# Reshaping a minibinder for HyCI

The target is the bacterial hydrogenase 3 maturation endopeptidase HyCI.

Target sequence: MLEHLKLHLEGRVVVMGIGNTLRNDDGIGSLLVNRIKDKVPYIVYDAGANPENYLGKVIKDKPDNVVIIDAVDFGGKAGEFREWEEEGFETVNLFSTHNASLSLTINYLKNNLKADIIILIIQPQDIGFGDKLSPAVQEALDTLERWFYESTKKER

Starting minibinder: MRRLLELLARAAQILSPEDFAEFYRIMVAFYRQGMSDDDLDIMSYEYLRLRGVSRETIERFKEEIRRQ

Every structure here is a computer model, and every binding outcome is predicted from those models rather than measured.

## 1. Phe30→Leu and Arg51→Gln

The starting design is the current lead until a mutant beats it. Its Phe30, on helix 2, rests against target Glu52, Leu55 and Leu104, while Arg51, on helix 3, grazes target Ser96 and Ala100. Is this mutant a stronger or weaker binder?

Prediction: Weaker.

The model cannot place the mutant reliably. Leucine may be too small to span the surface the ring covers, though either change could be responsible.

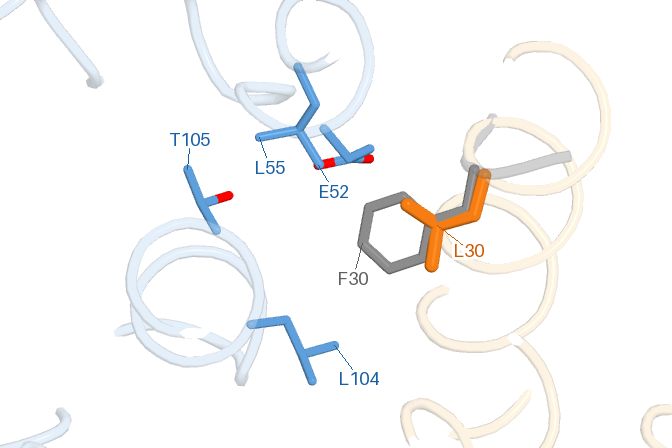
Phe30→Leu near target Glu52, Leu55 and Leu104, with the old side chain gray, the new one orange and target residues blue. Here and below, any dashes link polar atoms that lie close in one sampled model; the text follows the consensus of the predictions, so the two can differ.

## 2. Met35→Phe and Asp39→Phe

Binder Met35, in the loop after helix 2, and Asp39, on helix 3, both touch target Tyr108. Do two aromatic rings raise, lower or preserve binding?

Prediction: They raise it greatly, giving a new lead.

Phe35 reaches target Leu55, Gly56 and Ile59, and Phe39 lies against Leu55 and Tyr108. Covering this hydrophobic patch probably drives the gain, though the two changes share the credit.

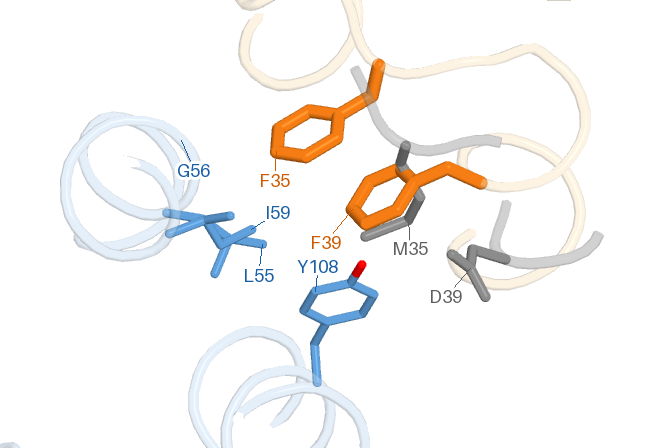
Met35→Phe and Asp39→Phe with target Leu55, Gly56, Ile59 and Tyr108.

## 3. Gln33→Asn and Phe35→Met

In the current lead, Gln33 on helix 2 hydrogen-bonds to the backbone of target Glu52 and Gly56 and touches Asn53. Phe35 covers the Ile59 patch. Is this mutant predicted to bind more strongly?

Prediction: No, it appears far weaker.

No dependable complex emerges. Asparagine is a carbon shorter and may struggle to reach both backbone sites, while methionine lacks the ring's broad face.

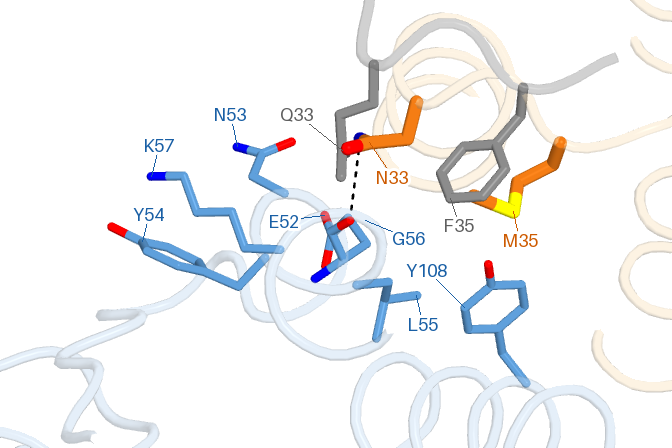
Gln33→Asn and Phe35→Met beside target Glu52 through Lys57 and Tyr108.

## 4. Gln33→His, Phe35→Ser and Tyr47→Val

Besides the binder's backbone-gripping Gln33 and neighboring Phe35, this mutant alters Tyr47, which sits on helix 3 against target Ala100 and Leu104. What happens to affinity?

Prediction: It falls steeply.

The binding position is uncertain. Serine and valine are much smaller than the rings they replace, so hydrophobic coverage is probably lost at both ends of the interface.

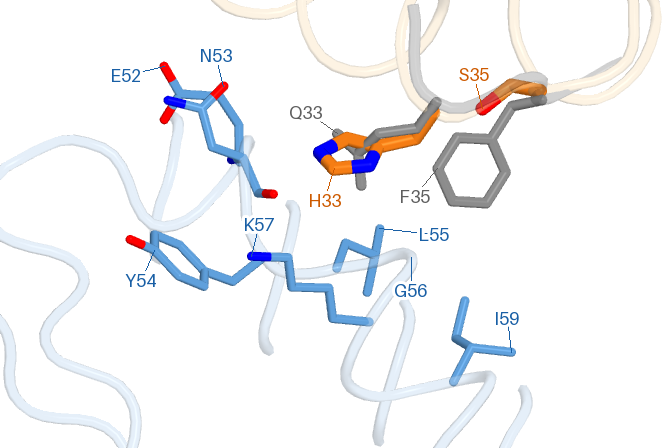
Gln33→His and Phe35→Ser, laid onto the earlier design's pose, near target Glu52 through Lys57 and Ile59.

## 5. Arg25→Lys and Ala29→Tyr

On binder helix 2, Arg25 brushes target Glu52 and Ala29 sits snugly against it. Is the mutant stronger or weaker than the current lead?

Prediction: Much weaker.

The model finds no convincing fit. Lysine keeps the positive charge, so the likelier culprit is a bulky tyrosine where only a methyl group sat.

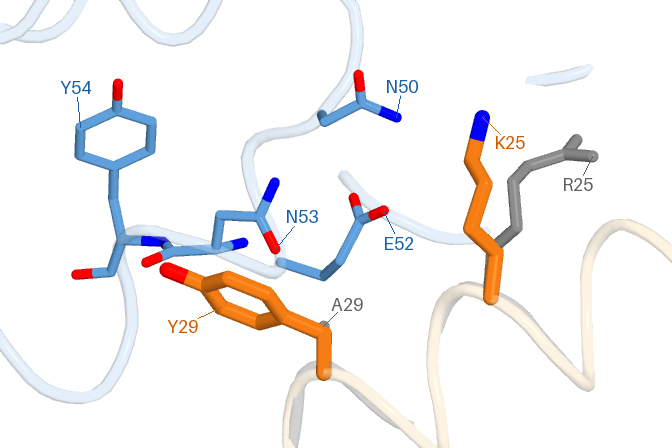
Ala29→Tyr and Arg25→Lys, laid onto the earlier design's pose, near target Asn50, Glu52, Asn53 and Tyr54.

## 6. Glu22→Ala, Tyr47→Phe and Arg51→Phe

All three binder residues face target Ala100. Glu22 skims it, Tyr47 presses on it and Leu104, and Arg51 lightly meets it, Ser96 and Asn99. Do these changes raise, lower or preserve binding?

Prediction: They lower it sharply.

There is no trustworthy complex to inspect. Each change removes a polar group, which may suit this edge poorly, but their effects cannot be separated.

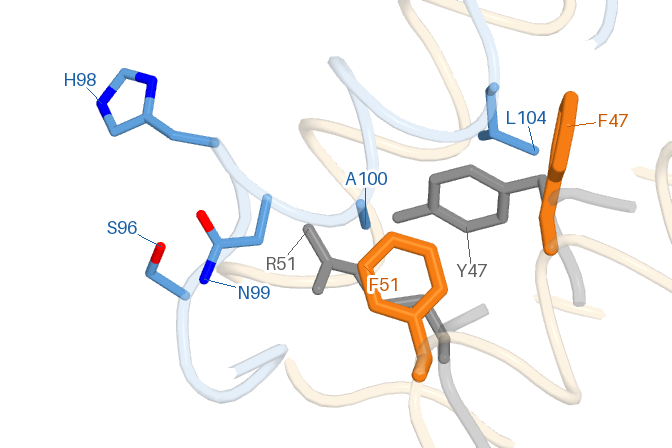
Tyr47→Phe and Arg51→Phe with target Ser96, His98, Asn99, Ala100 and Leu104.

## 7. Arg49→Phe and Leu50→Thr

On binder helix 3, Arg49 has no lasting target contact, while Leu50 leans on target Ala100, Ser103 and Leu104. Is this mutant expected to bind more strongly?

Prediction: No, more weakly.

Phe49 also stays clear of the target. Thr50 touches Ser96 and Ala100 but loses Ser103 and Leu104, suggesting that a small polar residue covers this spot poorly.

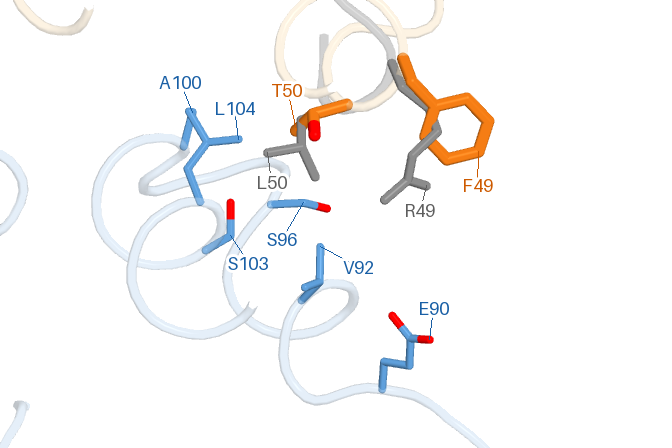
Leu50→Thr and Arg49→Phe with target residues including Ser96, Ala100, Ser103 and Leu104.

## 8. Phe39→Asp, Arg49→Glu and Leu50→Ile

Binder Phe39 touches target Leu55 and Tyr108, Arg49 makes no regular contact, and Leu50 meets Ala100, Ser103 and Leu104. How does affinity respond?

Prediction: It rises, and this mutant becomes the current lead.

The restored Asp39 touches and hydrogen-bonds to target Tyr108, which binder Phe35 now also reaches. Ile50 keeps Ala100 and Leu104, and Glu49 stays out of contact. No single change can claim the gain, but the ring at 39 is evidently dispensable, hinting that Phe35 mattered more in mutant 2.

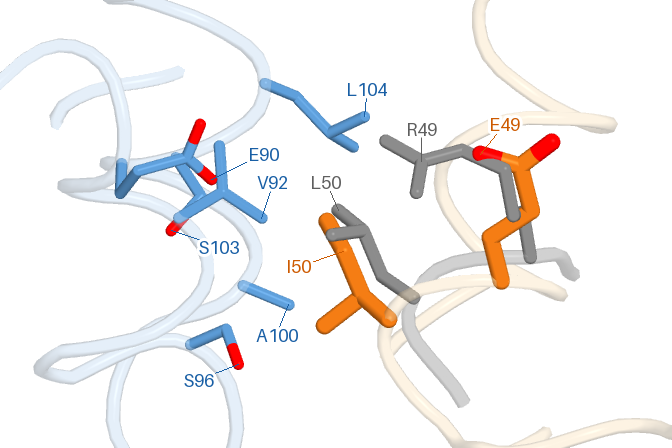
Leu50→Ile and Arg49→Glu with target residues including Ala100, Ser103 and Leu104.

## 9. Met27→Phe and Val28→Thr

Neither of these residues on binder helix 2 touches the target consistently. Is the mutant a stronger or weaker binder?

Prediction: Stronger, so it takes over as the lead.

Phe27 reaches target Leu104, binder Ile26 lets go of it, and Thr28 makes no lasting contact. The ring plausibly covers that leucine better, although threonine could contribute indirectly.

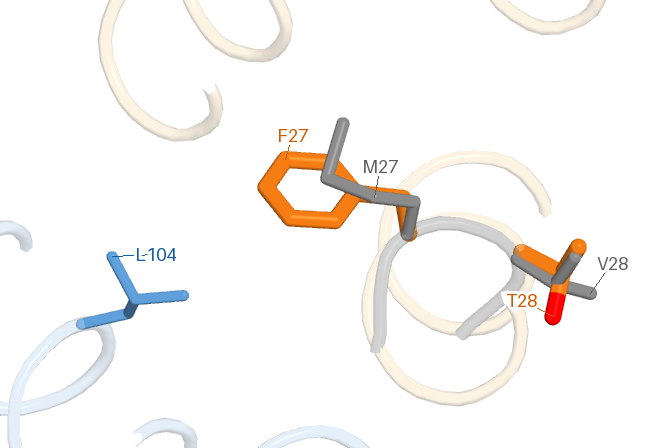
Met27→Phe and Val28→Thr with target Leu104.

## 10. Gln33→Asn, Phe35→Met and Ile50→Leu

Binder Gln33 holds the target backbone at Glu52 and Gly56, Phe35 spans Leu55, Gly56, Ile59 and Tyr108, and Ile50 meets Ala100 and Leu104. Is binding raised, lowered or preserved?

Prediction: Lowered, by a wide margin.

Asn33 touches target Asn53 without the backbone bonds, Met35 keeps only Tyr108, and binder Asp39 loses its hydrogen bond. Leu50 adds target Ser103 and binder Glu46 bonds to Asn107, but these apparently cannot compensate.

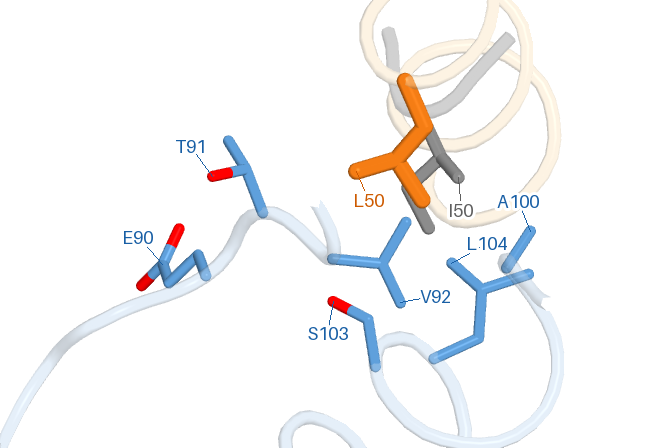
Ile50→Leu with target residues including Ala100, Ser103 and Leu104.

## 11. Gln13→Lys and Arg51→Lys

Binder Gln13, on helix 1, has no regular target contact. In the current lead, Arg51 hydrogen-bonds to the backbone of target Thr97. Does this mutant bind more strongly?

Prediction: No, it appears comparable, and the lead stays.

Lys13 makes no contact, and Lys51 only grazes target Ala100. The Thr97 bond therefore seems expendable, at least while the positive charge remains.

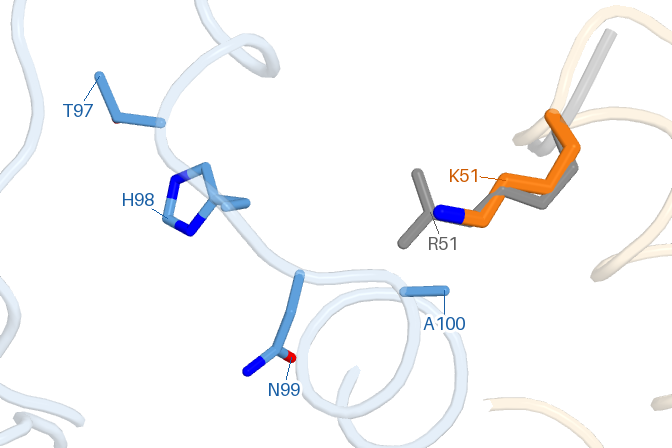
Arg51→Lys beside target Thr97, His98, Asn99 and Ala100.

## 12. Gln33→Thr, Phe35→Met and Tyr47→Leu

Binder Gln33 bonds to the target backbone, Phe35 covers the Ile59 patch, and Tyr47 rests on Ala100 and Leu104. Which way does affinity move?

Prediction: It drops heavily.

The model cannot settle on a placement. Threonine probably lacks glutamine's reach, and two aromatic contacts are replaced at once.

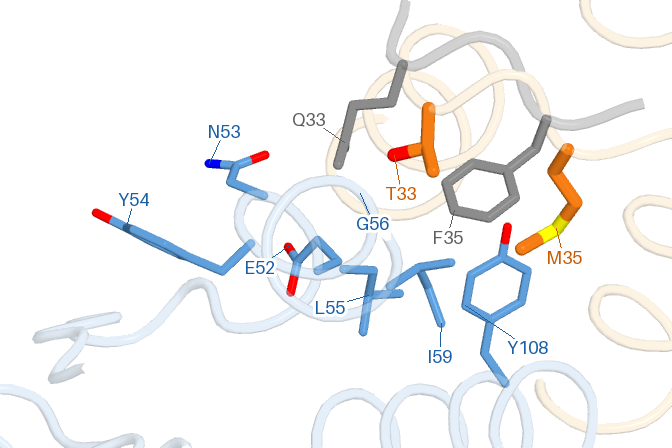
Gln33→Thr and Phe35→Met near target Glu52 through Gly56, Ile59 and Tyr108.

## 13. Ala9→Arg and Arg51→Leu

Binder Ala9, on helix 1, does not engage the target, while Arg51 bonds to target Thr97. Is this mutant stronger or weaker than the current lead?

Prediction: Far weaker.

Arg9 makes no contact, and Leu51 just brushes target Ala100. The comparable Lys51 mutant looks much the same, so contacts do not explain the drop. The lost charge at 51 may matter, or Arg9 may disturb the binder's fold.

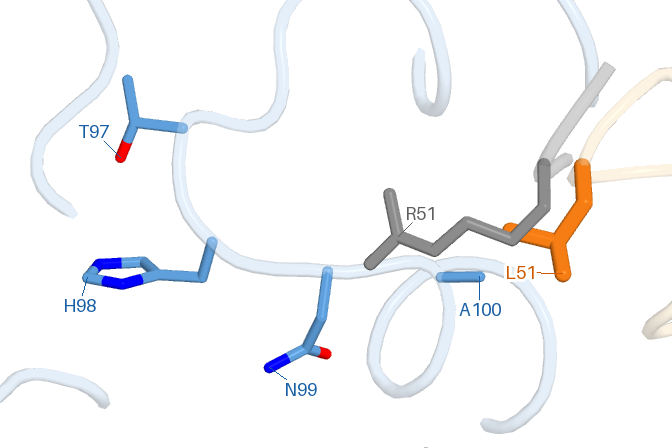
Arg51→Leu beside target Thr97, His98, Asn99 and Ala100.

## 14. Phe30→Arg, Tyr47→Glu and Arg51→Gln

Binder Phe30 touches target Glu52, Leu55 and Leu104, Tyr47 touches Ala100 and Leu104, and Arg51 bonds to Thr97. Do these changes raise, lower or preserve binding?

Prediction: They lower it drastically.

No credible complex forms in the model. Charged groups replace two rings around target Leu104, and burying charge against a hydrophobic surface is probably costly.

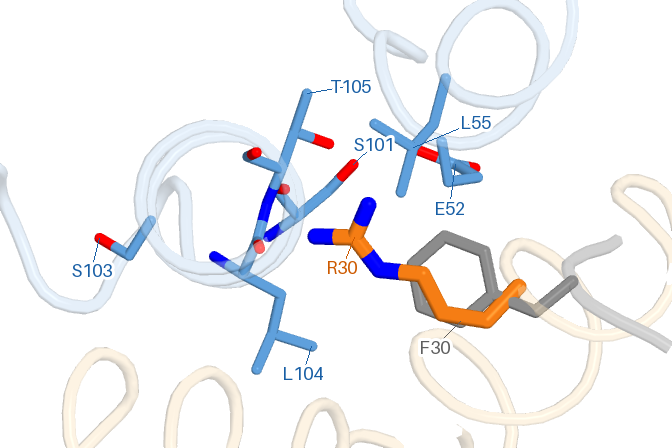
Phe30→Arg, laid onto the earlier design's pose, with target residues including Glu52, Leu55 and Leu104.

## 15. Glu18→Arg, Gln33→Asn and Phe35→Met

Binder Glu18, on helix 2, has no lasting target contact. Gln33 bonds to target Glu52 and Gly56, and Phe35 stretches from Leu55 to Tyr108. Is stronger binding expected?

Prediction: No, much weaker binding.

Arg18 stays clear, Asn33 keeps the Gly56 bond but loses Glu52, and Met35 again retains only Tyr108. The 33 and 35 pair, shared with mutants 3 and 10, is the likely cause.

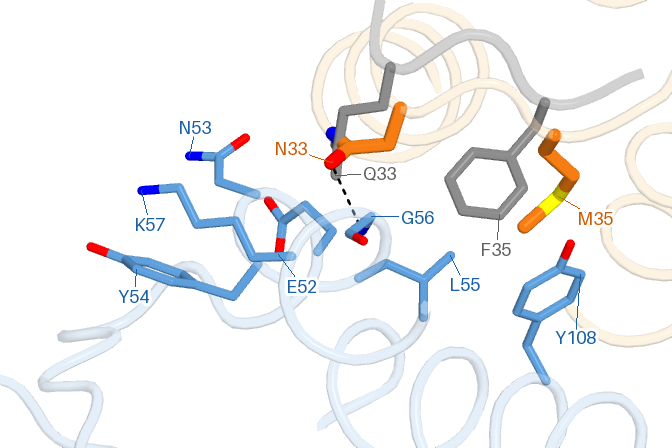
Gln33→Asn and Phe35→Met with target Glu52 through Lys57 and Tyr108.

## 16. Ile26→Leu and Asp39→Asn

Binder Ile26, on helix 2, sits against target Glu52 and Ser101, and Asp39 hydrogen-bonds to Tyr108. What becomes of affinity?

Prediction: It falls a long way.

The placement is unreliable, leaving the cause unclear. Position 39 worked in an earlier lead as uncharged phenylalanine, so leucine's different branching at 26 is a reasonable suspect.

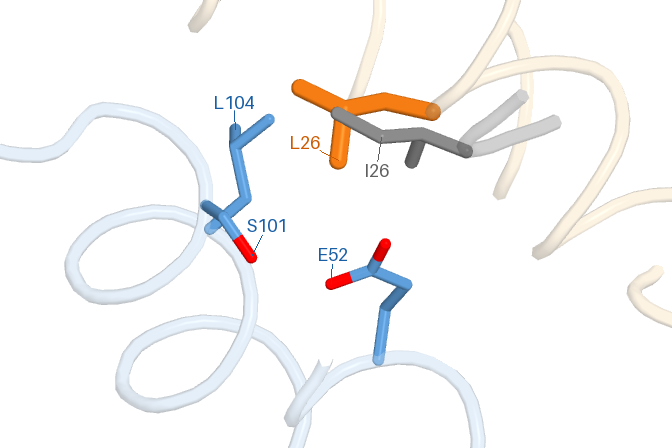
Ile26→Leu with target Glu52, Ser101 and Leu104.

## 17. Phe30→Leu and Glu46→Ser

Binder Phe30 lies against target Glu52, Leu55 and Leu104, while Glu46, on helix 3, skims Leu104 and Asn107. Is the mutant stronger or weaker?

Prediction: Weaker by far.

Leu30 only grazes target Glu52 and Leu55, Ser46 only grazes Leu104, and binder Ala29 loses Glu52. Together with mutant 1, this suggests that position 30 needs the ring's bulk.

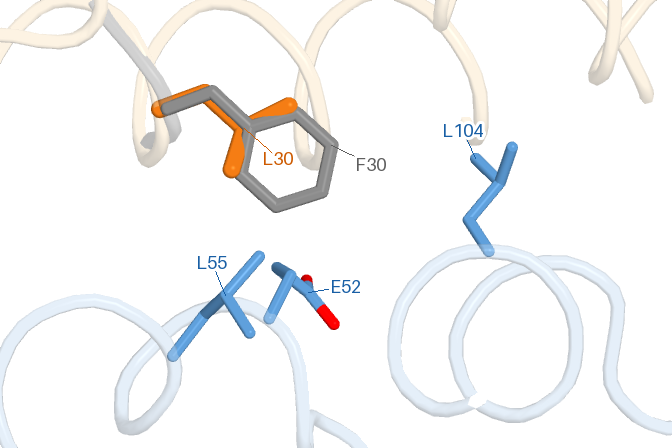
Phe30→Leu with target Glu52, Leu55 and Leu104.

## 18. Glu22→Thr, Arg25→His and Glu46→Asn

In the current lead, Glu22 brushes target Ala100, Arg25 forms a salt bridge with Glu52, and Glu46 skims Leu104 and Asn107. Is binding raised, lowered or preserved?

Prediction: Lowered substantially.

Thr22 loses contact, His25 hydrogen-bonds to target Asn50 and Glu52, and Asn46 touches Leu104 and bonds to Asn107. These new bonds may not repay the loss of the salt bridge and of binder Ala29's contact with Glu52.

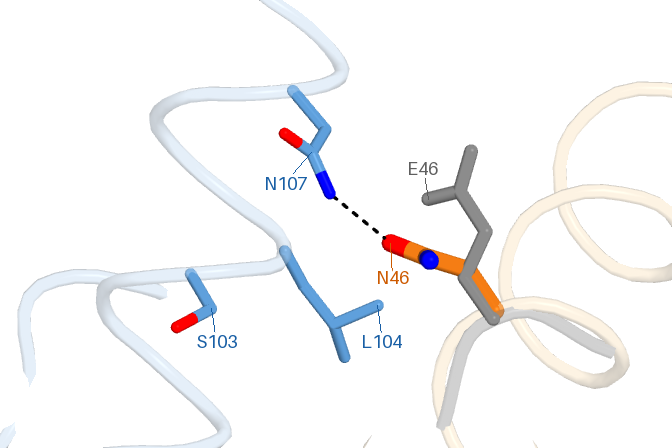
Glu46→Asn with target Ser103, Leu104 and Asn107.

## The final design

Mutant 9 is the best overall, with a confidently modeled interface and far stronger predicted binding than the start. It carries Met27→Phe, Val28→Thr, Met35→Phe, Arg49→Glu and Leu50→Ile.

Final sequence: MRRLLELLARAAQILSPEDFAEFYRIFTAFYRQGFSDDDLDIMSYEYLEIRGVSRETIERFKEEIRRQ

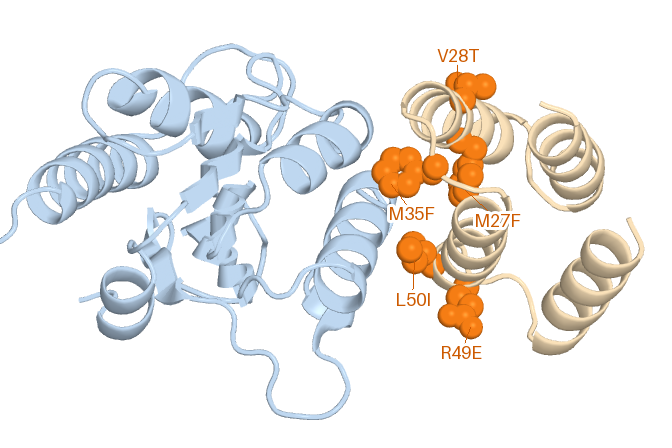
The final complex, with the target pale blue, the binder pale orange and side chains that differ from the start as orange spheres.

## What HyCI wants from a binder

The predictions favor broad hydrophobic coverage. Binder Phe35 covers target Leu55, Gly56, Ile59 and Tyr108, with Met43 also meeting Tyr108. Binder Phe27, Phe30, Tyr47 and Ile50 surround target Leu104.

Around that core, they favor polar groups with the right reach: binder Gln33 for the backbone of target Glu52 and Gly56, Asp39 for Tyr108, Arg25 for Glu52, and arginine or lysine at 51. Ile26 and a small Ala29 complete the fit against target Glu52.

The models disfavor smaller or charged replacements for the rings at binder positions 30, 35 and 47, shortening Gln33, adding bulk at 29, and a small polar residue at 50. Since every mutant combines changes, these preferences are inferences, best supported where the same result recurs.